# Minibinder variants against MazF

The target is the bacterial toxin MazF.

Target sequence: MSNSIPKRGEVWLVDLGYVAKVRPCLVISIPIEDDDRAVVTLVAHTTRPRDSRFEVNIEVRFLRPGVFDAQNLVTVPDVKLIKRLGVLTAEQLAQVEESVRFWLGLE

Starting binder: SNREAVEALKAVVRYLRRLAKRLEPRDAEDALDTAGDLQHLAELQEGGMEPPTDQLFTVADAADIKRYFSRGV

Modelled complex:
Amino acid sequence: MSNSIPKRGEVWLVDLGYVAKVRPCLVISIPIEDDDRAVVTLVAHTTRPRDSRFEVNIEVRFLRPGVFDAQNLVTVPDVKLIKRLGVLTAEQLAQVEESVRFWLGLE
Amino acid sequence: SNREAVEALKAVVRYLRRLAKRLEPRDAEDALDTAGDLQHLAELQEGGMEPPTDQLFTVADAADIKRYFSRGV
């Protein structure tokens, strides 16, 4: 069965809309339950960093060299998730989440 | 088979690179980014080690990915 609910720390290939925009994205939302909306919140990966203080360099084998862009925080229907690519370590996930908290003004 | 899945992914890469030549510059950049990501994944899977991802790509996965770029809206 491949109907697993996306979990925090997983990196998925995701349809972000437009003709050709399919990107690796990190899941940062908690798993939904039956009464929740079927959505997931993601941080997109890019291989073209802009030297931003909100970009987090994470090196894993299944991604090309690049960054997670904490300013590129999107919520999409879970059907937009195409294929799971891998999972970040707890430490790597924490790095990206810290940048998201900073961007959003959360503690 | 693994070989078939890898070749299917590489075929999607070639499709995206051809598509990019017909797209506006911004969309072309997005298509080439995706092509690069898929090429990287195809090469890892071709390498024959334990899966570099949690799941190996299948021919069906490659077809699904290509469909996202072929949908008119």

All structures and outcomes described here are computed predictions, and none is a measurement.

Mutant 1. D30N and D33E, both in binder helix 2, together rank better than the start. Asp33 pairs with target Arg48, whereas the longer Glu33 also reaches target Arg23 and hydrogen-bonds to Thr46 and Thr47. Asn30 gives up contact with target Ala20 and hydrogen-bonds to Arg48. The wider polar network may help, though neither mutation can be credited alone. This mutant becomes the reference.

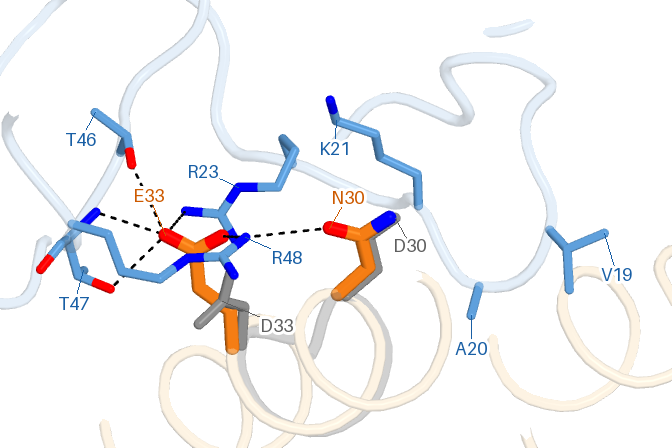
D30N and D33E near target Lys21, Arg23, Thr46, Thr47 and Arg48, with old side chains gray, new ones orange and target residues blue. Dashes in these pictures mark polar contacts in a single prediction; some don't hold up in repeat predictions, and the text doesn't count them.

Mutant 2. D54A, in the binder loop before helix 3, is predicted to be neutral. Asp54 makes a salt bridge to target Arg84 and a backbone hydrogen bond to Lys83, while Ala54 only grazes target Leu85 and Gly86. A new contact between binder Thr53 and target Val87 may offset the loss. The reference is unchanged.

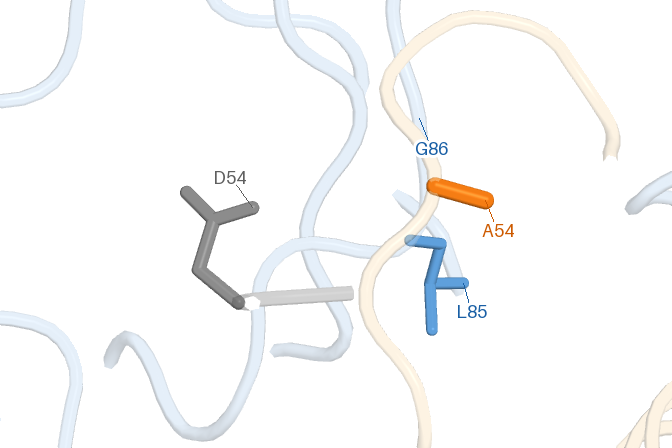
D54A beside target Leu85 and Gly86, with the old binder superimposed on the new pose.

Mutant 3. With E33D and H40D in helix 2, computed binding goes down sharply. Asp33 keeps the salt bridge to target Arg48 but loses Arg23, Thr46 and Thr47. Asp40 pairs with target Arg64, giving up the histidine's hydrogen bond to the Arg61 backbone and its packing against Phe62 and Leu63. Either shortened side chain could be responsible, and both are dropped.

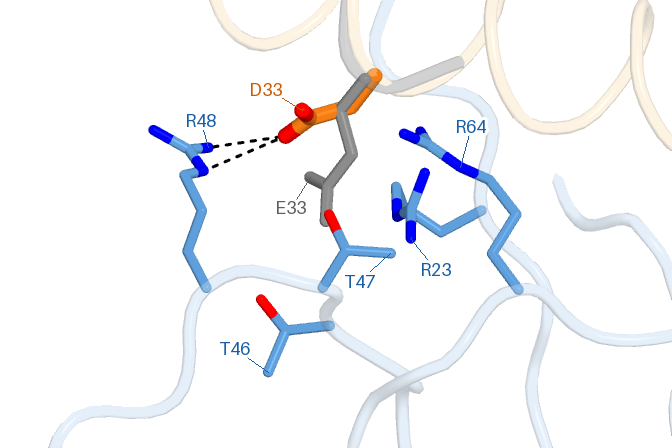
E33D among target Arg23, Thr46, Thr47, Arg48 and Arg64.

Mutant 4. L56F leaves computed binding about the same and is not kept. Both leucine and phenylalanine at this loop position meet target Lys83 through a backbone hydrogen bond, which probably explains why the side chain matters little.

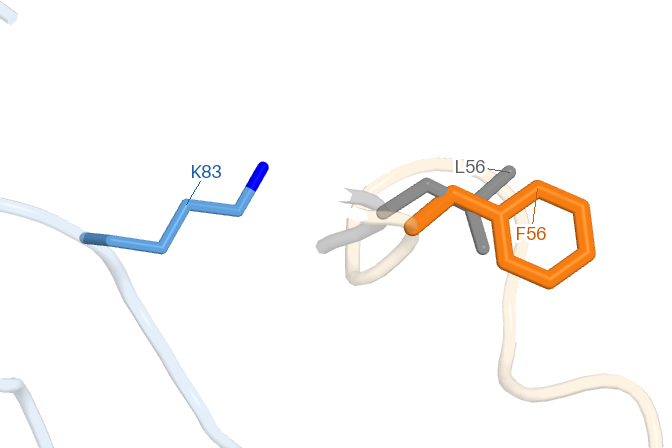
L56F next to target Lys83.

Mutant 5. H40Y ranks level with the reference. Tyrosine, another ring bearing a hydrogen-bond donor, reproduces the histidine's bond to the target Arg61 backbone and its packing against Phe62, Leu63 and Arg64. Binder Leu44 loses touch with target Phe62 at no apparent cost. His40 stays.

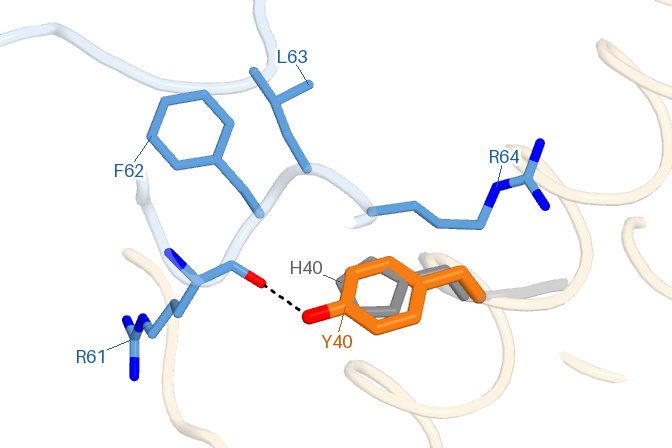
H40Y alongside target Arg61, Phe62, Leu63 and Arg64.

Mutant 6. Y68R, in helix 3, is predicted to improve binding. Arginine lies against target Asp15 and Ile82 as the tyrosine does, and adds a salt bridge to Asp15. Its long aliphatic stem seems to replace the ring's packing while its charged tip complements the acid. Y68R joins the reference.

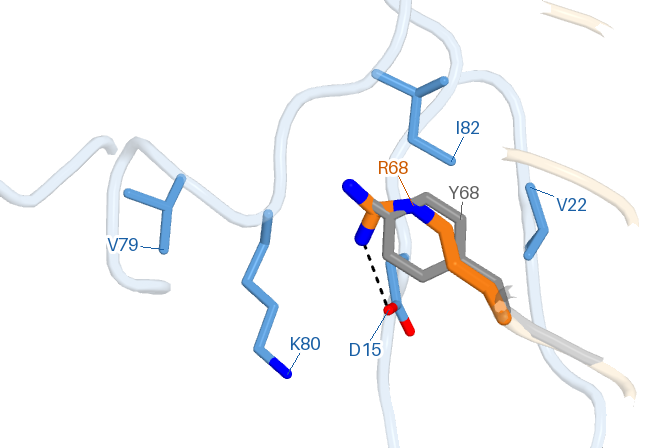
Y68R with target Asp15, Val22, Val79, Lys80 and Ile82.

Mutant 7. G72N, near the binder's C-terminus, is predicted to be neutral and is set aside. Glycine just brushes target Val19. Asparagine also comes near target Asp15, Gly17 and Tyr18, but forms no firm contact with any of them.

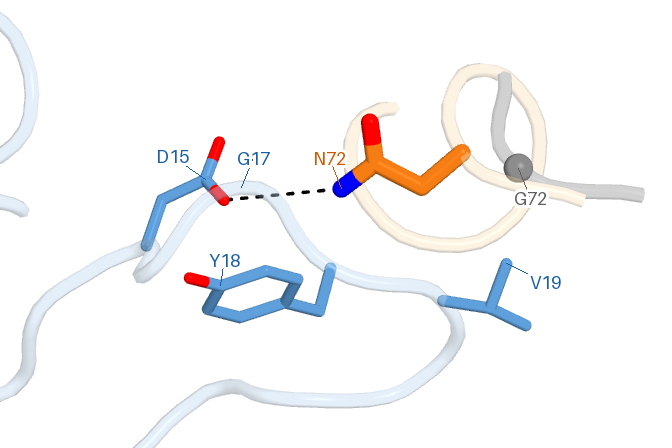
G72N near target Asp15, Gly17, Tyr18 and Val19.

Mutant 8. G36W in helix 2 and Q55M in the loop make no real difference to computed binding. Trp36 rests against target Arg64, which glycine scarcely reaches, but that arginine loses its bonds to binder Glu33 and Asp37. Met55 contacts target Arg84 and Gly86 in place of Leu85. Gains and losses may cancel, and neither mutation is retained.

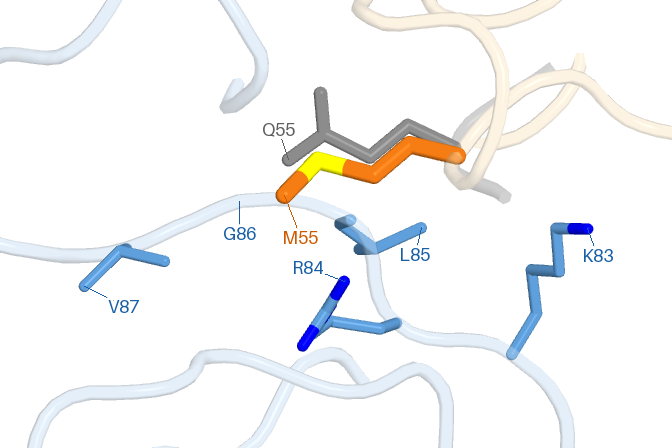
Q55M along the target strand from Lys83 to Val87.

Mutant 9. E33Y with H40W is predicted to be deleterious. Tyr33 hydrogen-bonds to the target backbone at His45 and Thr47 but cannot form the glutamate's salt bridges to Arg23 and Arg48. Trp40 trades target Phe62 for Pro65, and binder Asp37 loses its pairing with target Arg23. Added bulk at either position could contribute, and the pair is discarded.

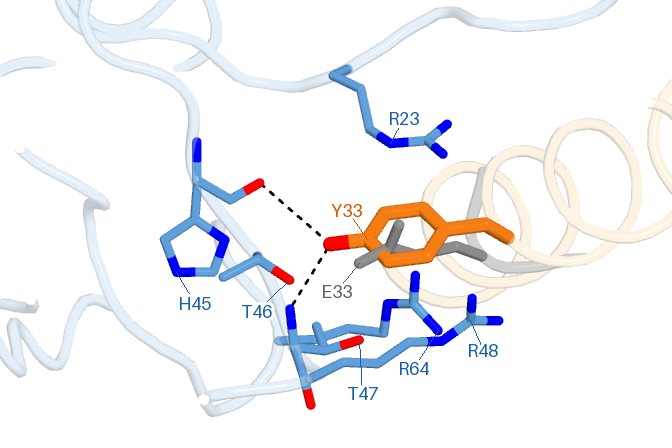
E33Y among target Arg23, His45, Thr47, Arg48 and Arg64.

Mutant 10. T34W, in helix 2, ranks worse. Thr34 both touches target Val22 and hydrogen-bonds to its backbone. Tryptophan loses that bond and reaches target Leu13, which in turn loses contact with binder Ile65. The site appears to suit a small hydroxyl side chain better than a large ring, so Thr34 stays.

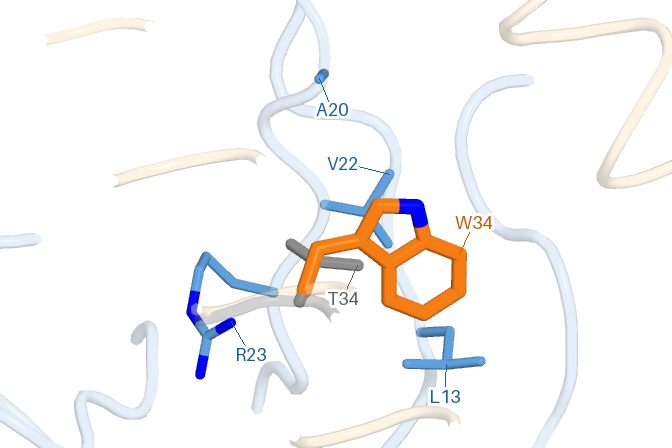
T34W beside target Leu13, Ala20, Val22 and Arg23.

Mutant 11. H40Y, now on the reference carrying Arg68, is again predicted to be neutral. Tyrosine preserves the histidine's contacts with target Arg61 through Arg64. Elsewhere, binder Glu33 and Asp37 lose salt bridges to target Arg48 and Arg23 respectively, while binder Asn30 and Thr34 find new hydrogen-bond partners. The mutation is not kept.

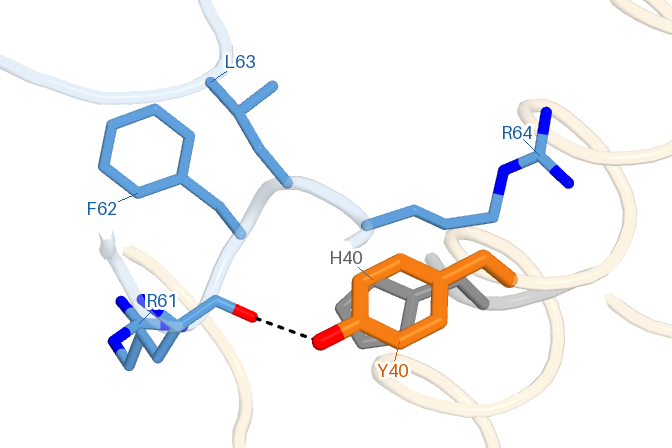
H40Y against the target loop from Arg61 to Arg64.

Mutant 12. E33K is predicted to impair binding. Lysine loses the glutamate's salt bridges to target Arg23 and Arg48 and its hydrogen bonds to Thr46 and Thr47. It also places a positive charge close to Arg23, and this repulsion is a likely cause of the decline. Glu33 stays.

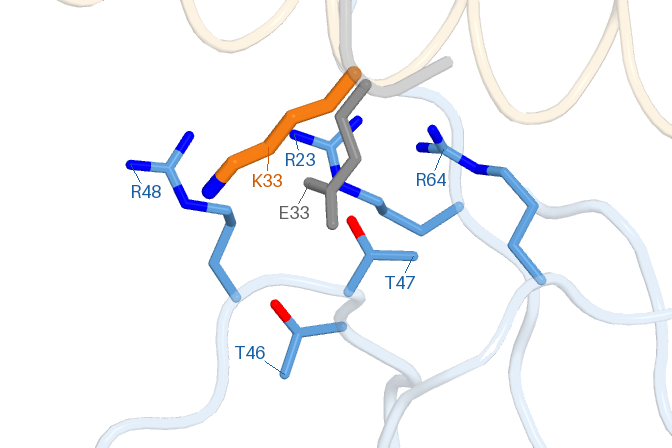
E33K with target Arg23, Thr46, Thr47, Arg48 and Arg64.

Mutant 13. With D54A on the current reference, computed binding goes up. Alanine gives up the aspartate's bonds to target Lys83 and Arg84 but this time sits against Leu85. Binder Pro51 also takes over contact with target Phe62 from binder His40 and Leu41. Closer nonpolar packing of the loop may be the benefit, although the contacts do not explain why it is absent in mutant 2, which differs only at position 68. D54A is carried forward.

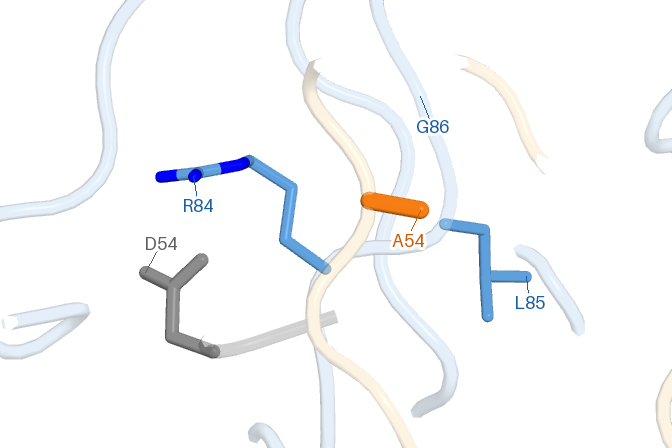
D54A beside target Arg84, Leu85 and Gly86, with the old binder superimposed on the new pose.

Mutant 14. L44I, in helix 2, ranks about the same and is not adopted. Leucine leans on target Phe62, whereas the β-branched isoleucine only skims target Arg61. This particular contact with Phe62 therefore seems to contribute little.

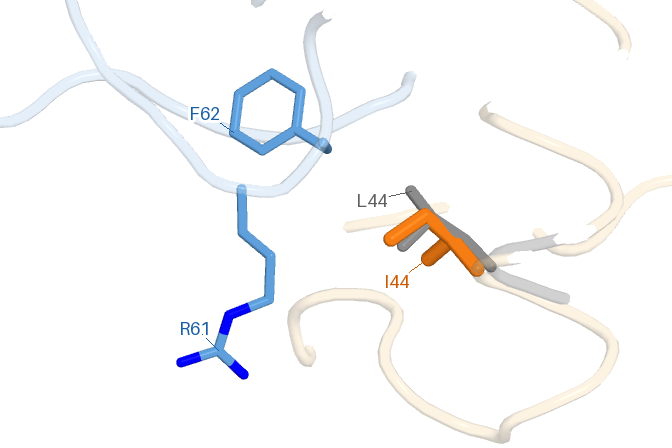
L44I near target Arg61 and Phe62.

Mutant 15. T53Q and Q55S, both in the loop, are together predicted to be neutral. Gln53 keeps the threonine's contacts with target Arg84 and Val87. The shorter Ser55 loses side-chain contacts with Arg84 but retains the bond between the two backbones, which suggests that the main chain does much of the work here. The reference stands.

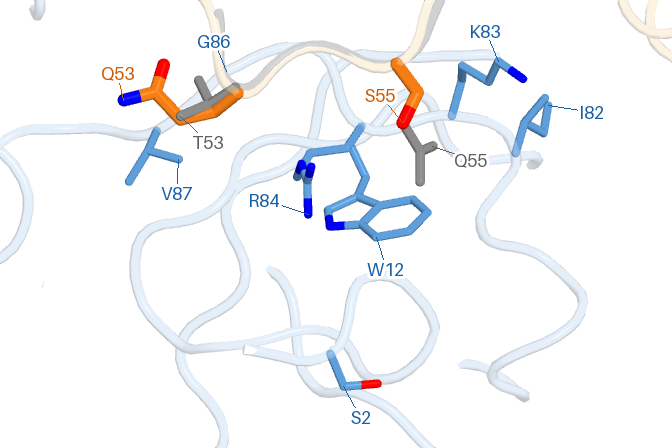
T53Q and Q55S near target Trp12, Lys83, Arg84 and Val87.

Mutant 16. E33M leaves computed binding essentially unchanged. Methionine loses the salt bridge to target Arg23 and the hydrogen bonds to Thr46 and Thr47, and instead lies against Arg23 and Arg48. Packing by a long, flexible, uncharged side chain can apparently stand in for the polar network. The reference keeps Glu33.

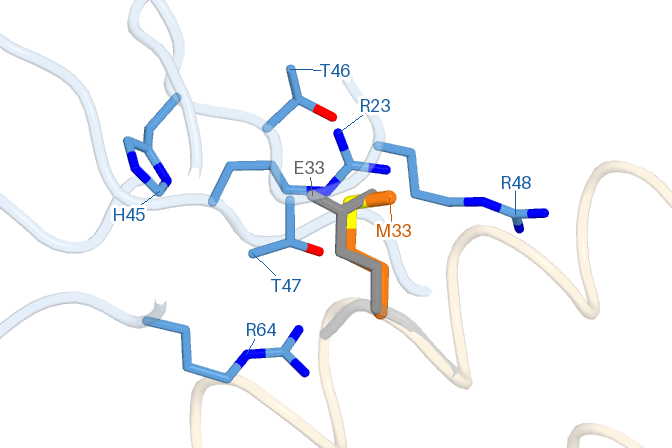
E33M among target Arg23, Thr46, Thr47 and Arg48.

Mutant 17. A54M ranks level with the reference and is not kept. Methionine touches target Leu85 as alanine does, and binder His40 regains contact with target Phe62. The loop position seems to tolerate a larger nonpolar side chain without profiting from it.

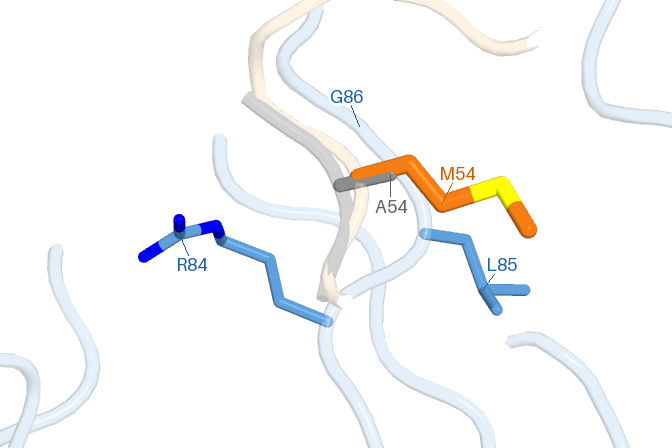
A54M next to target Arg84, Leu85 and Gly86.

Mutant 18. N30Y is predicted to be neutral. Tyrosine stays against target Lys21 but loses the asparagine's hydrogen bonds to target Arg23. That arginine pairs again with binder Asp37, which may compensate. Asn30 remains.

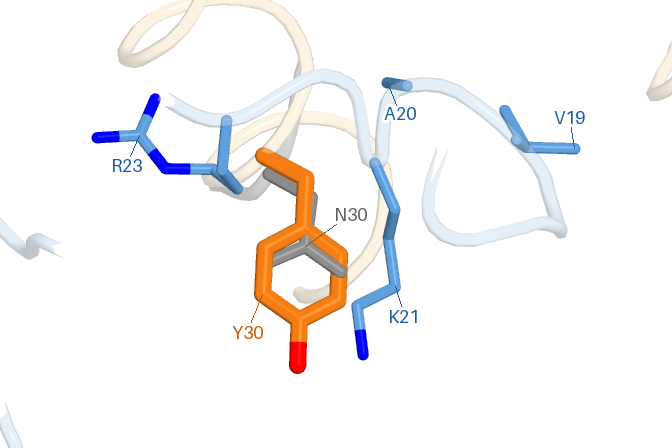
N30Y beside target Val19, Ala20, Lys21 and Arg23.

Mutant 19. T53S has no clear effect on computed binding and is not adopted. Lacking threonine's methyl group, serine loses contact with target Val87, but its backbone still hydrogen-bonds to target Arg84. The Val87 contact appears dispensable.

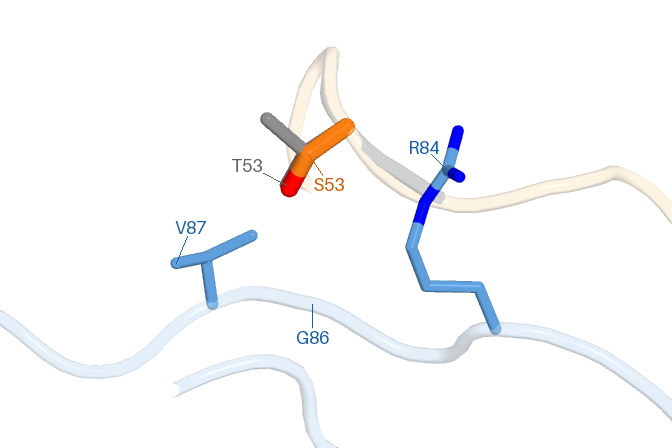
T53S near target Arg84, Gly86 and Val87.

The best design is mutant 13, which carries D30N, D33E, D54A and Y68R. It ranks far better than the start, and its interface is predicted with confidence.

Final binder: SNREAVEALKAVVRYLRRLAKRLEPRDAENALETAGDLQHLAELQEGGMEPPTAQLFTVADAADIKRRFSRGV

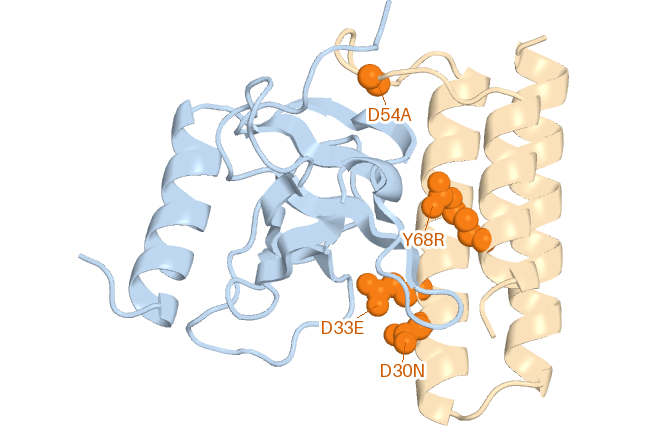
The final complex, with the target pale blue, the binder pale orange and side chains that differ from the start as orange spheres.

The predictions favor a binder whose helix 2 meets the target's basic patch around Arg23, Arg48 and Arg64. Binder position 33 suits a long, flexible side chain, glutamate or methionine. Position 34 favors threonine, which bonds to the target backbone, and position 40 accepts histidine or tyrosine against the target loop at Arg61 to Arg64. Position 30 takes asparagine or tyrosine. Binder Asp37, Leu41, Phe57, Asp61, Ile65 and Phe69 also line the interface, but no mutant tests them.

Beyond helix 2, the predictions favor arginine at binder position 68, opposite target Asp15, and with it a nonpolar residue at 54 against target Leu85. Binder positions 53, 55 and 56 hold the target strand through backbone bonds and tolerate the substitutions tried. The predictions argue against lysine at 33, tryptophan at 34, and the combinations E33D with H40D and E33Y with H40W.